Tuning a minibinder against an SRPBCC protein

The target is an SRPBCC domain-containing protein from Halobacteria.

Target sequence: MPSVQASVEIAAPPSAVWAVLVGFETYREWNPLIRRVDGRPEPGHRLRVVIAQRGLPPTLIAPEVTRVVPERELSWRSAAPIPGAFDASHSFLLEPVDGGSRTRFTQTETFGGVAGALVSVALCGRVREGFVSMNGALRDRVEARERRRRE

Starting binder, the first reference: DIIEKVIELLKKVISQEPLDEEFRKELKELVEEYENGGSEKDFYRKLRKIAERFISSPEGQAYFGFRFIFMILREVAKQQEEEEEE

The two are predicted to dock like this:
């Protein structure tokens, strides 16, 4: 199954990264890829998420949260309302590094269904660009908050 | 084969009850024209135009699942048209 992944290291512990990641109310302030998230990050709950990809109009999705491990993982899955046509599983992963003083933040998207086989032809580069852009913005926001907290 | 996967995806989309009837009819006609001997060039050109209209339509604005499928279809069609113009 085709997948897209991007990682960044953030000079902050996983707790600091997690606080920004699940602080859905502030996404509009910093997040270039995910403009809005409404809902609770709890397994089985549906969210309403607005995605902005370069060259494409903003898109509303309603993924179901599949896994929440505080300070480690937030995952969700969305599917077209067409059985077997398309689904996507998205994961935000936080790994403590450097004794927990830094975090490796990874976004992964795995595509399924008939359309999943076409994604590498059409959209993987654009999807990865979105992850890279969000990763940089998340790092910048977390690190700026960490500097202010220490001062 | 890319075109075979595209047609398989279109047939799944066509069978969906929520799809607007105008788009359903257009997609059915597109697939039938190709299956009755139409060219790949004509198929992809028409597919791209249909997908572009869907993406900017009210239905295309409503849900990522349908919208994303049509974005994939548009990009595949564009790429296949460009390869045919060599």
């Amino acid at each position: 199954m085709p997948s897209v992944q991007a990682s960044v290291e953030i000079a902050a512990p996983p707790s600091a990264v997690w606080a920004v990641l699940v602080g859905f109310e502030t996404y509009r302030e910093w997040n270039p890829l995910i403009r809005r998230v409404d809902g609770r990050p709890e397994p089985g709950h549906r969210l309403r998420v607005v995605i902005a990809q370069r060259g494409l109009p903003p898109t509303l999705i309603a993924p179901e949260v599949t896994r929440v491990v505080p300070e480690r993982e937030l995952s969700w899955r969305s599917a077209a309302p067409i059985p077997g046509a398309f689904d996507a599983s998205h994961s935000f992963l936080l790994e403590p590094v450097d004794g927990g003083s830094r975090t490796r933040f990874t976004q992964t998207e795995t595509f399924g269904g008939v359309a999943g086989a076409l994604v590498s032809v059409a959209l993987c580069g654009r999807v990865r660009e979105g992850f890279v852009s969000m990763n940089g913005a998340l790092r910048d926001r977390v690190e700026a908050r960490e500097r202010r907290r220490r001062e | 084969d890319i075109i075979e996967k595209v047609i398989e995806l279109l047939k799944k989309v066509i069978s969906q009850e929520p799809l607007d009837e105008e788009f359903r009819k257009e997609l059915k006609e597109l697939v039938e024209e190709y299956e009755n001997g139409g060219s790949e060039k004509d198929f992809y050109r028409k597919l791209r135009k249909i997908a572009e209209r869907f993406i900017s339509s009210p239905e295309g604005q409503a849900y990522f699942g349908f919208r994303f499928i049509f974005m994939i279809l548009r990009e595949v069609a564009k790429q296949q048209e460009e390869e045919e113009e060599e």

Structures and binding outcomes here are computed, so experiments might tell a different story.

What happens when the binder changes K to M at position 12 and I to V at position 72? Computed binding goes up, and this variant becomes the reference. In helix 1, M12 keeps lysine's contacts with target G84, A85 and V114 and adds I82, a largely nonpolar patch that plausibly prefers an uncharged partner. In helix 5, V72 keeps target V119 and trades F86 for L118. Either substitution could be responsible.

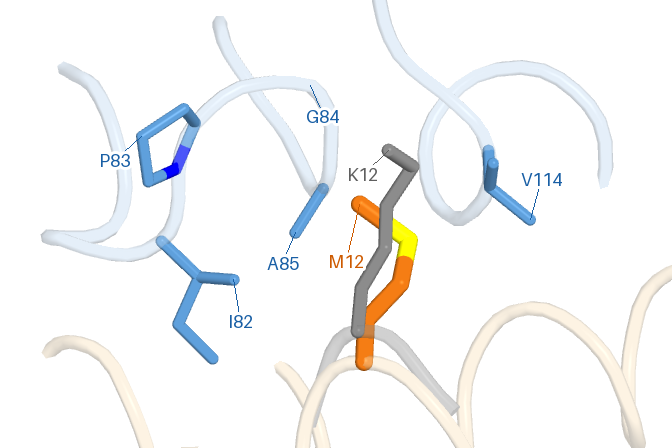
K to M at position 12 beside target I82, P83, G84, A85 and V114, with the old side chain gray, the new orange and the target blue. Here and below, any dashes link polar atoms that lie close in one sampled model; a bond that most other predictions lack is treated as absent in the text.

What about G to F at position 65 and E to W at position 75, both in helix 5? Computed binding goes down. F65 settles against target A80, P81 and I82, but W75 cannot keep glutamate's salt bridge to target R126, and binder R67 loses its hydrogen bond to the target's P58 backbone. These polar losses may outweigh the added packing.

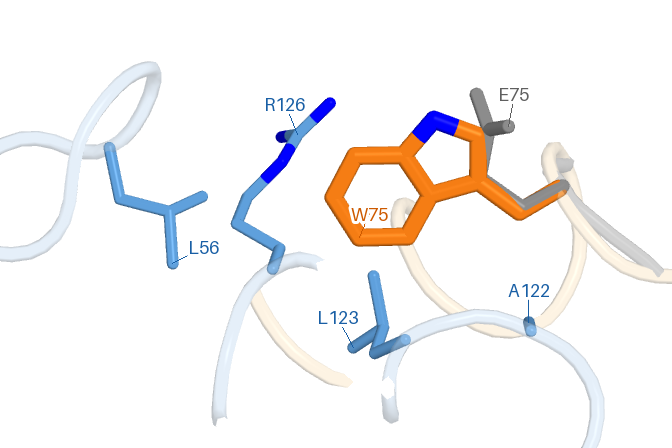
E to W at position 75 near target L56, A122, L123 and R126, with the old binder overlaid on the new pose.

How does helix 1 take I to L at position 2 and V to L at position 6? Computed binding drops. Position 2 gives up target V121 and only grazes L118. Binder L6 meets target L118 as valine did, while binder K5 loses it, suggesting a looser fit.

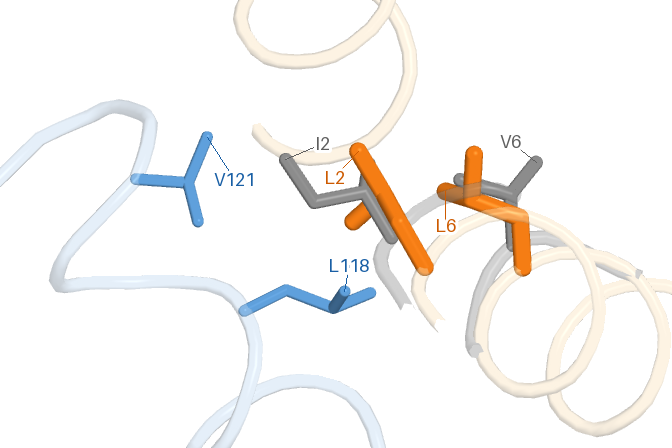
V to L at position 6 and I to L at position 2, with target L118 and V121.

And V to A at position 6 with I to F at position 69? Computed binding rises, and both substitutions carry forward. Isoleucine only brushed the target, whereas the ring of F69 rests on target loop residues A80, A85 and F86. Binder A6 largely withdraws from target L118, and other contacts shift. The aromatic packing is a likely contributor, though it is not tested alone.

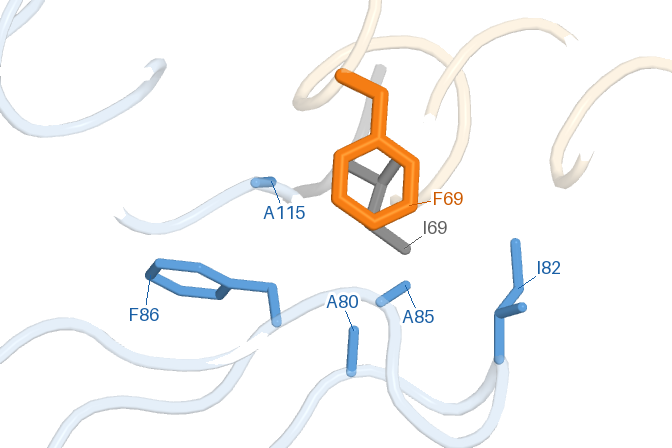
I to F at position 69 among target A80, I82, A85, F86 and A115.

What follows from L to N at position 9, Q to G at position 16 and E to D at position 75? Computed binding falls sharply, with no reliable placement of the binder. In the reference, L9 lies against target A115 and L118, loop residue Q16 meets target I82, and E75 pairs with target R126. More polar or shorter replacements could weaken any of these.

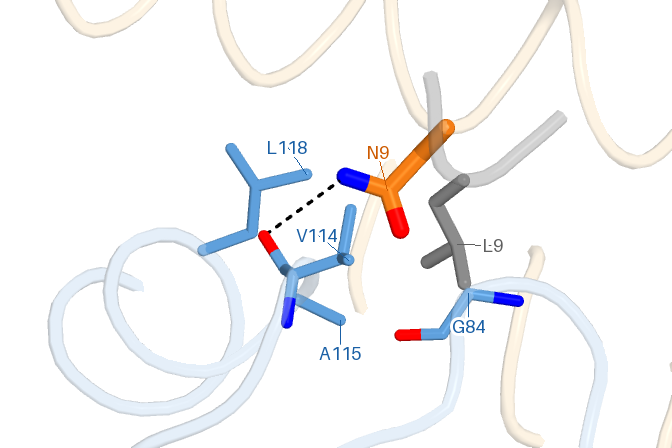
L to N at position 9, with target G84, V114, A115 and L118.

How do E to M at position 8 and M to E at position 12 fare? Computed binding goes far down. Position 8 still touches target V114, but E12 merely skims target I82 and P83. Despite new contacts elsewhere, a charge seems poorly suited to the patch that M12 covered.

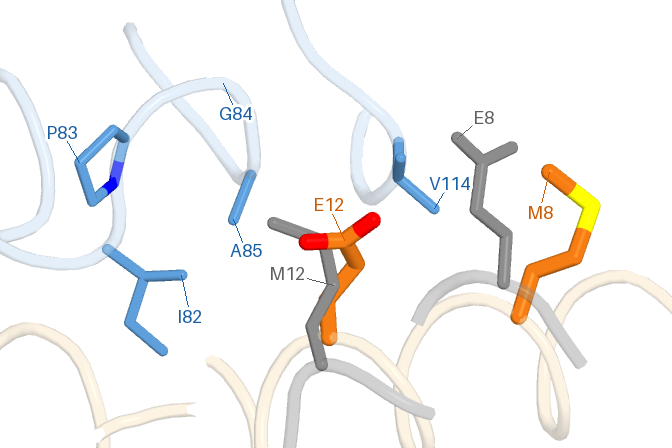
M to E at position 12 and E to M at position 8, near target I82, P83, G84, A85 and V114.

What if the substitutions are L to M at position 9, M to A at position 12 and E to V at position 75? Computed binding drops steeply, and the bound arrangement is uncertain. Alanine lacks methionine's reach and valine cannot form a salt bridge with target R126, so both are suspects, as is the more flexible side chain at position 9.

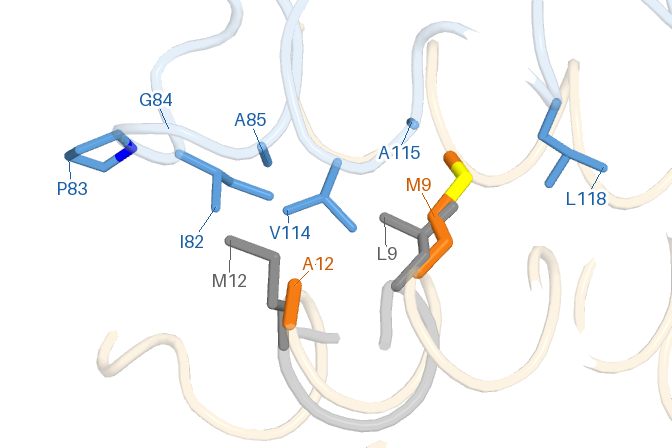
L to M at position 9 and M to A at position 12, near target I82, A85, V114, A115 and L118.

What comes of A to G at position 6, L to F at position 9 and V to L at position 72? Computed binding is much lower. F9 keeps leucine's partners and L72 adds target L123, but binder K5, F68 and F69 lose target L118, V119 and A85, respectively. The extra bulk may displace neighbors, and glycine may destabilize helix 1.

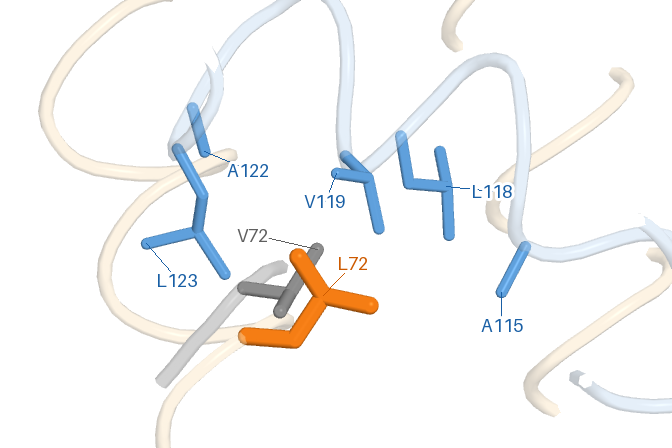
V to L at position 72, with target A115, L118, V119, A122 and L123.

How about K to M at position 5 with F to L at position 68? Computed binding goes down markedly. M5 spreads from target L118 onto A117 and V121, but L68 loses target V119. Binder Q79 also loses its packing and hydrogen bond with target V121. The losses along helix 5 may count for more than the contacts gained.

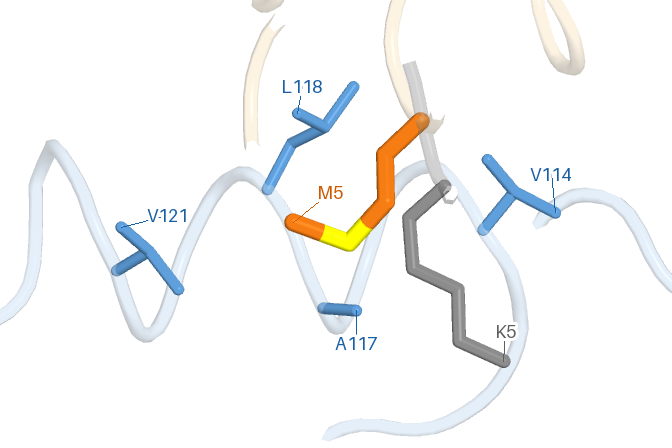
K to M at position 5 beside target V114, A117, L118 and V121.

What is the effect of I to L at position 2, K to S at position 5 and Q to I at position 79? Computed binding goes up, making this the reference. L2 covers target A117 and L118 as well as V121, while S5 retains target L118. I79 stays on target V121 without glutamine's hydrogen bond to its backbone. L2 made little contact in the earlier variant, so its fit probably depends on its neighbors.

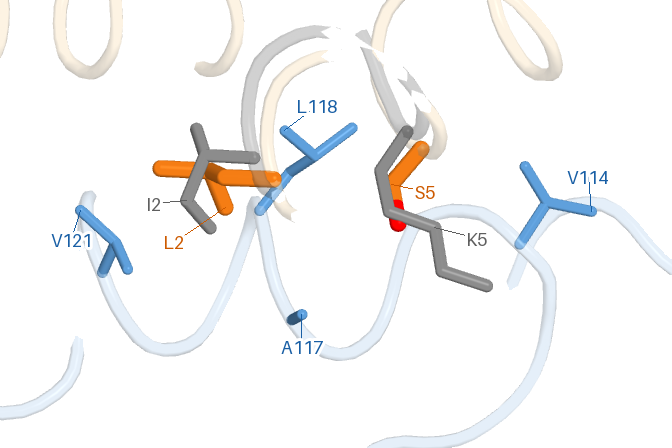
I to L at position 2 and K to S at position 5, with target V114, A117, L118 and V121.

Where do L to F at position 2 and L to I at position 9 lead? Computed binding falls a long way. F2 keeps the same partners, while I9 leaves target L118 for A85 and V114. Binder M12, F69 and V76 lose target G84, A85 and V121, respectively. Shape appears to matter even among hydrophobic residues.

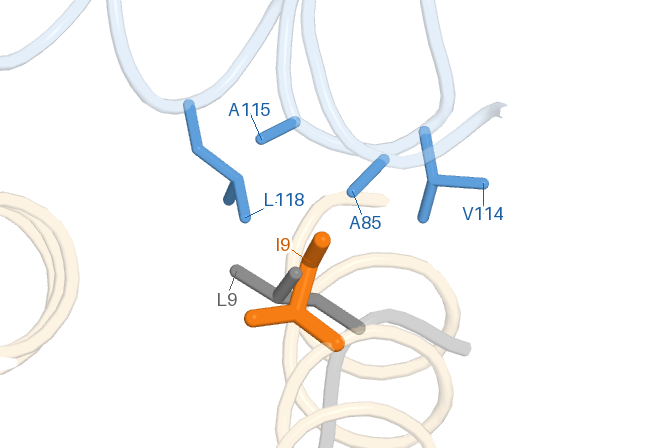
L to I at position 9 among target A85, V114, A115 and L118.

What does F to R at position 66 do alongside E to W at position 75? Computed binding plunges, leaving no trustworthy structure of the complex. F66 had only glancing contact with target I82, whereas E75 paired with target R126. Removing that salt bridge is again a plausible cost, though the new arginine may contribute.

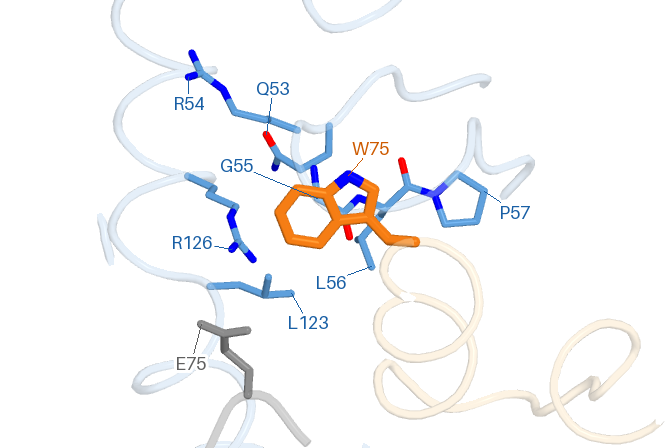
E to W at position 75 near target L56, P57, L123 and R126, with the variant overlaid on the reference pose.

How does helix 5 respond to F to V at position 64, R to T at position 67 and F to I at position 68? Computed binding declines. Position 64 lets go of target T59, and position 67 loses its faint touch on target P57. Where F68 nestled against target F86, V119 and L123, I68 just grazes target T59, probably leaving that hydrophobic cluster poorly covered.

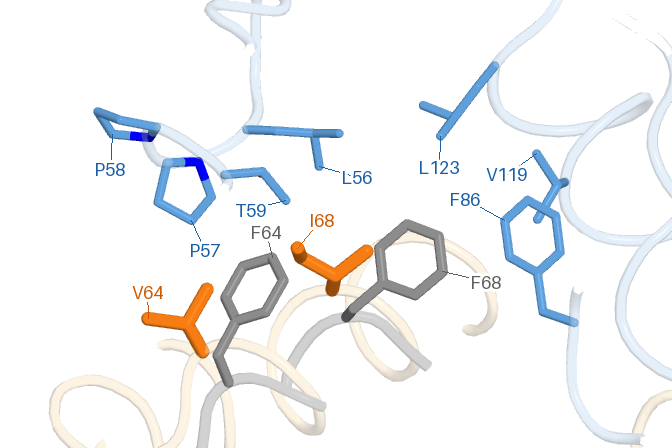
F to I at position 68 and F to V at position 64, near target P57, T59, F86, V119 and L123.

What about A to L at position 6 with R to L at position 67? Computed binding goes down sharply, and the binder's placement is unresolved. A6 and R67 only skimmed target L118 and P57, respectively, so the old contacts do not explain this result.

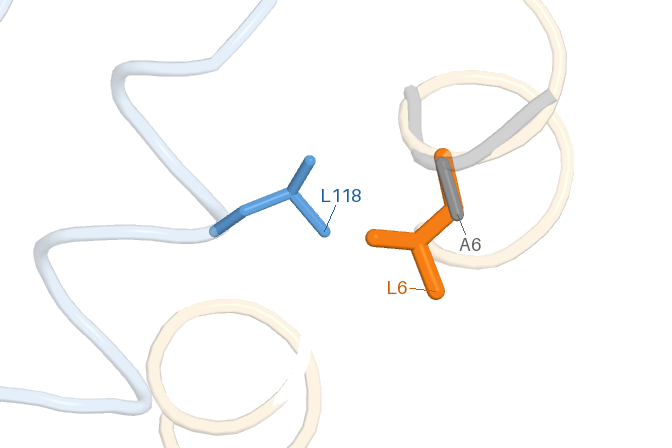
A to L at position 6 beside target L118, with the variant overlaid on the reference pose.

What happens with L to R at position 9 and V to I at position 72? Computed binding sinks heavily, and no dependable binding arrangement emerges. Arginine brings charge to a position facing nonpolar target A115 and L118. That seems a likelier cause than I72, which the starting binder accommodated.

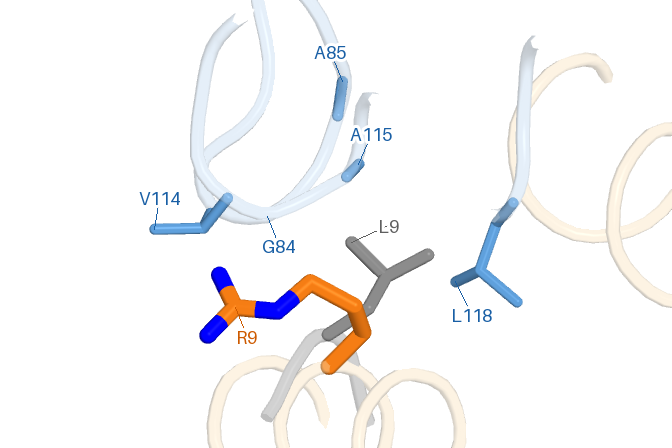
L to R at position 9, with target G84, A85, V114, A115 and L118.

How do E to P at position 8 and R to K at position 67 compare with the reference? Computed binding is far lower. The contacts offer little explanation: P8 still meets target V114, K67 still brushes target P57, and binder A6 gains packing with target L118. Proline, which lacks a backbone amide hydrogen, may disrupt helix 1.

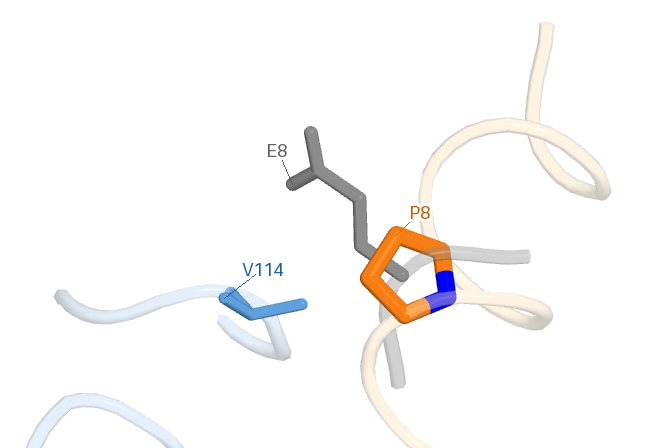
E to P at position 8 beside target V114.

The best design carries L2, S5, A6, M12, F69, V72 and I79. Its computed binding is far above that of the start, and its interface is modelled with confidence.

Final sequence: DLIESAIELLKMVISQEPLDEEFRKELKELVEEYENGGSEKDFYRKLRKIAERFISSPEGQAYFGFRFFFMVLREVAKIQEEEEEE

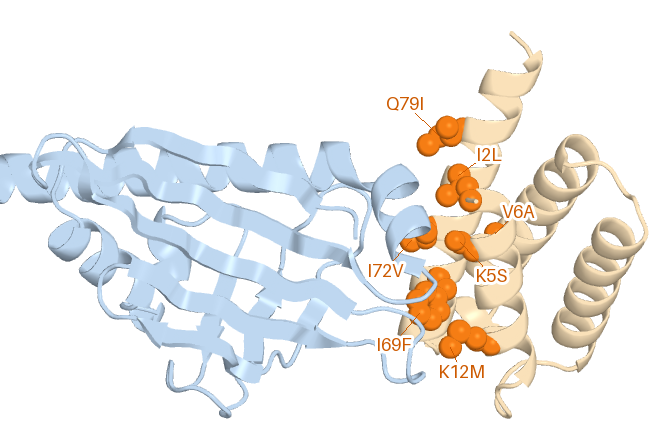
The final complex, with the target pale blue, the binder pale orange and side chains that differ from the start as orange spheres.

The predictions favor a closely fitted hydrophobic face on binder helices 1 and 5, although no substitution is tested alone. In helix 1, that means leucines at positions 2 and 9 around target L118, a small alanine at 6, and methionine at 12 against target I82, G84, A85 and V114. In helix 5, they favor aromatic F68 and F69 around target F86, compact V72 against target L118, V119 and A122, nonpolar V76 and I79 on target V121, and glutamate at 75 to pair with target R126.

They argue against charge at binder positions 9 or 12, leucine at 6, proline or glycine within helix 1, and giving up F68 or E75. Extra hydrophobicity is not enough: every variant that replaces binder L9, even with another nonpolar residue, has much lower computed binding.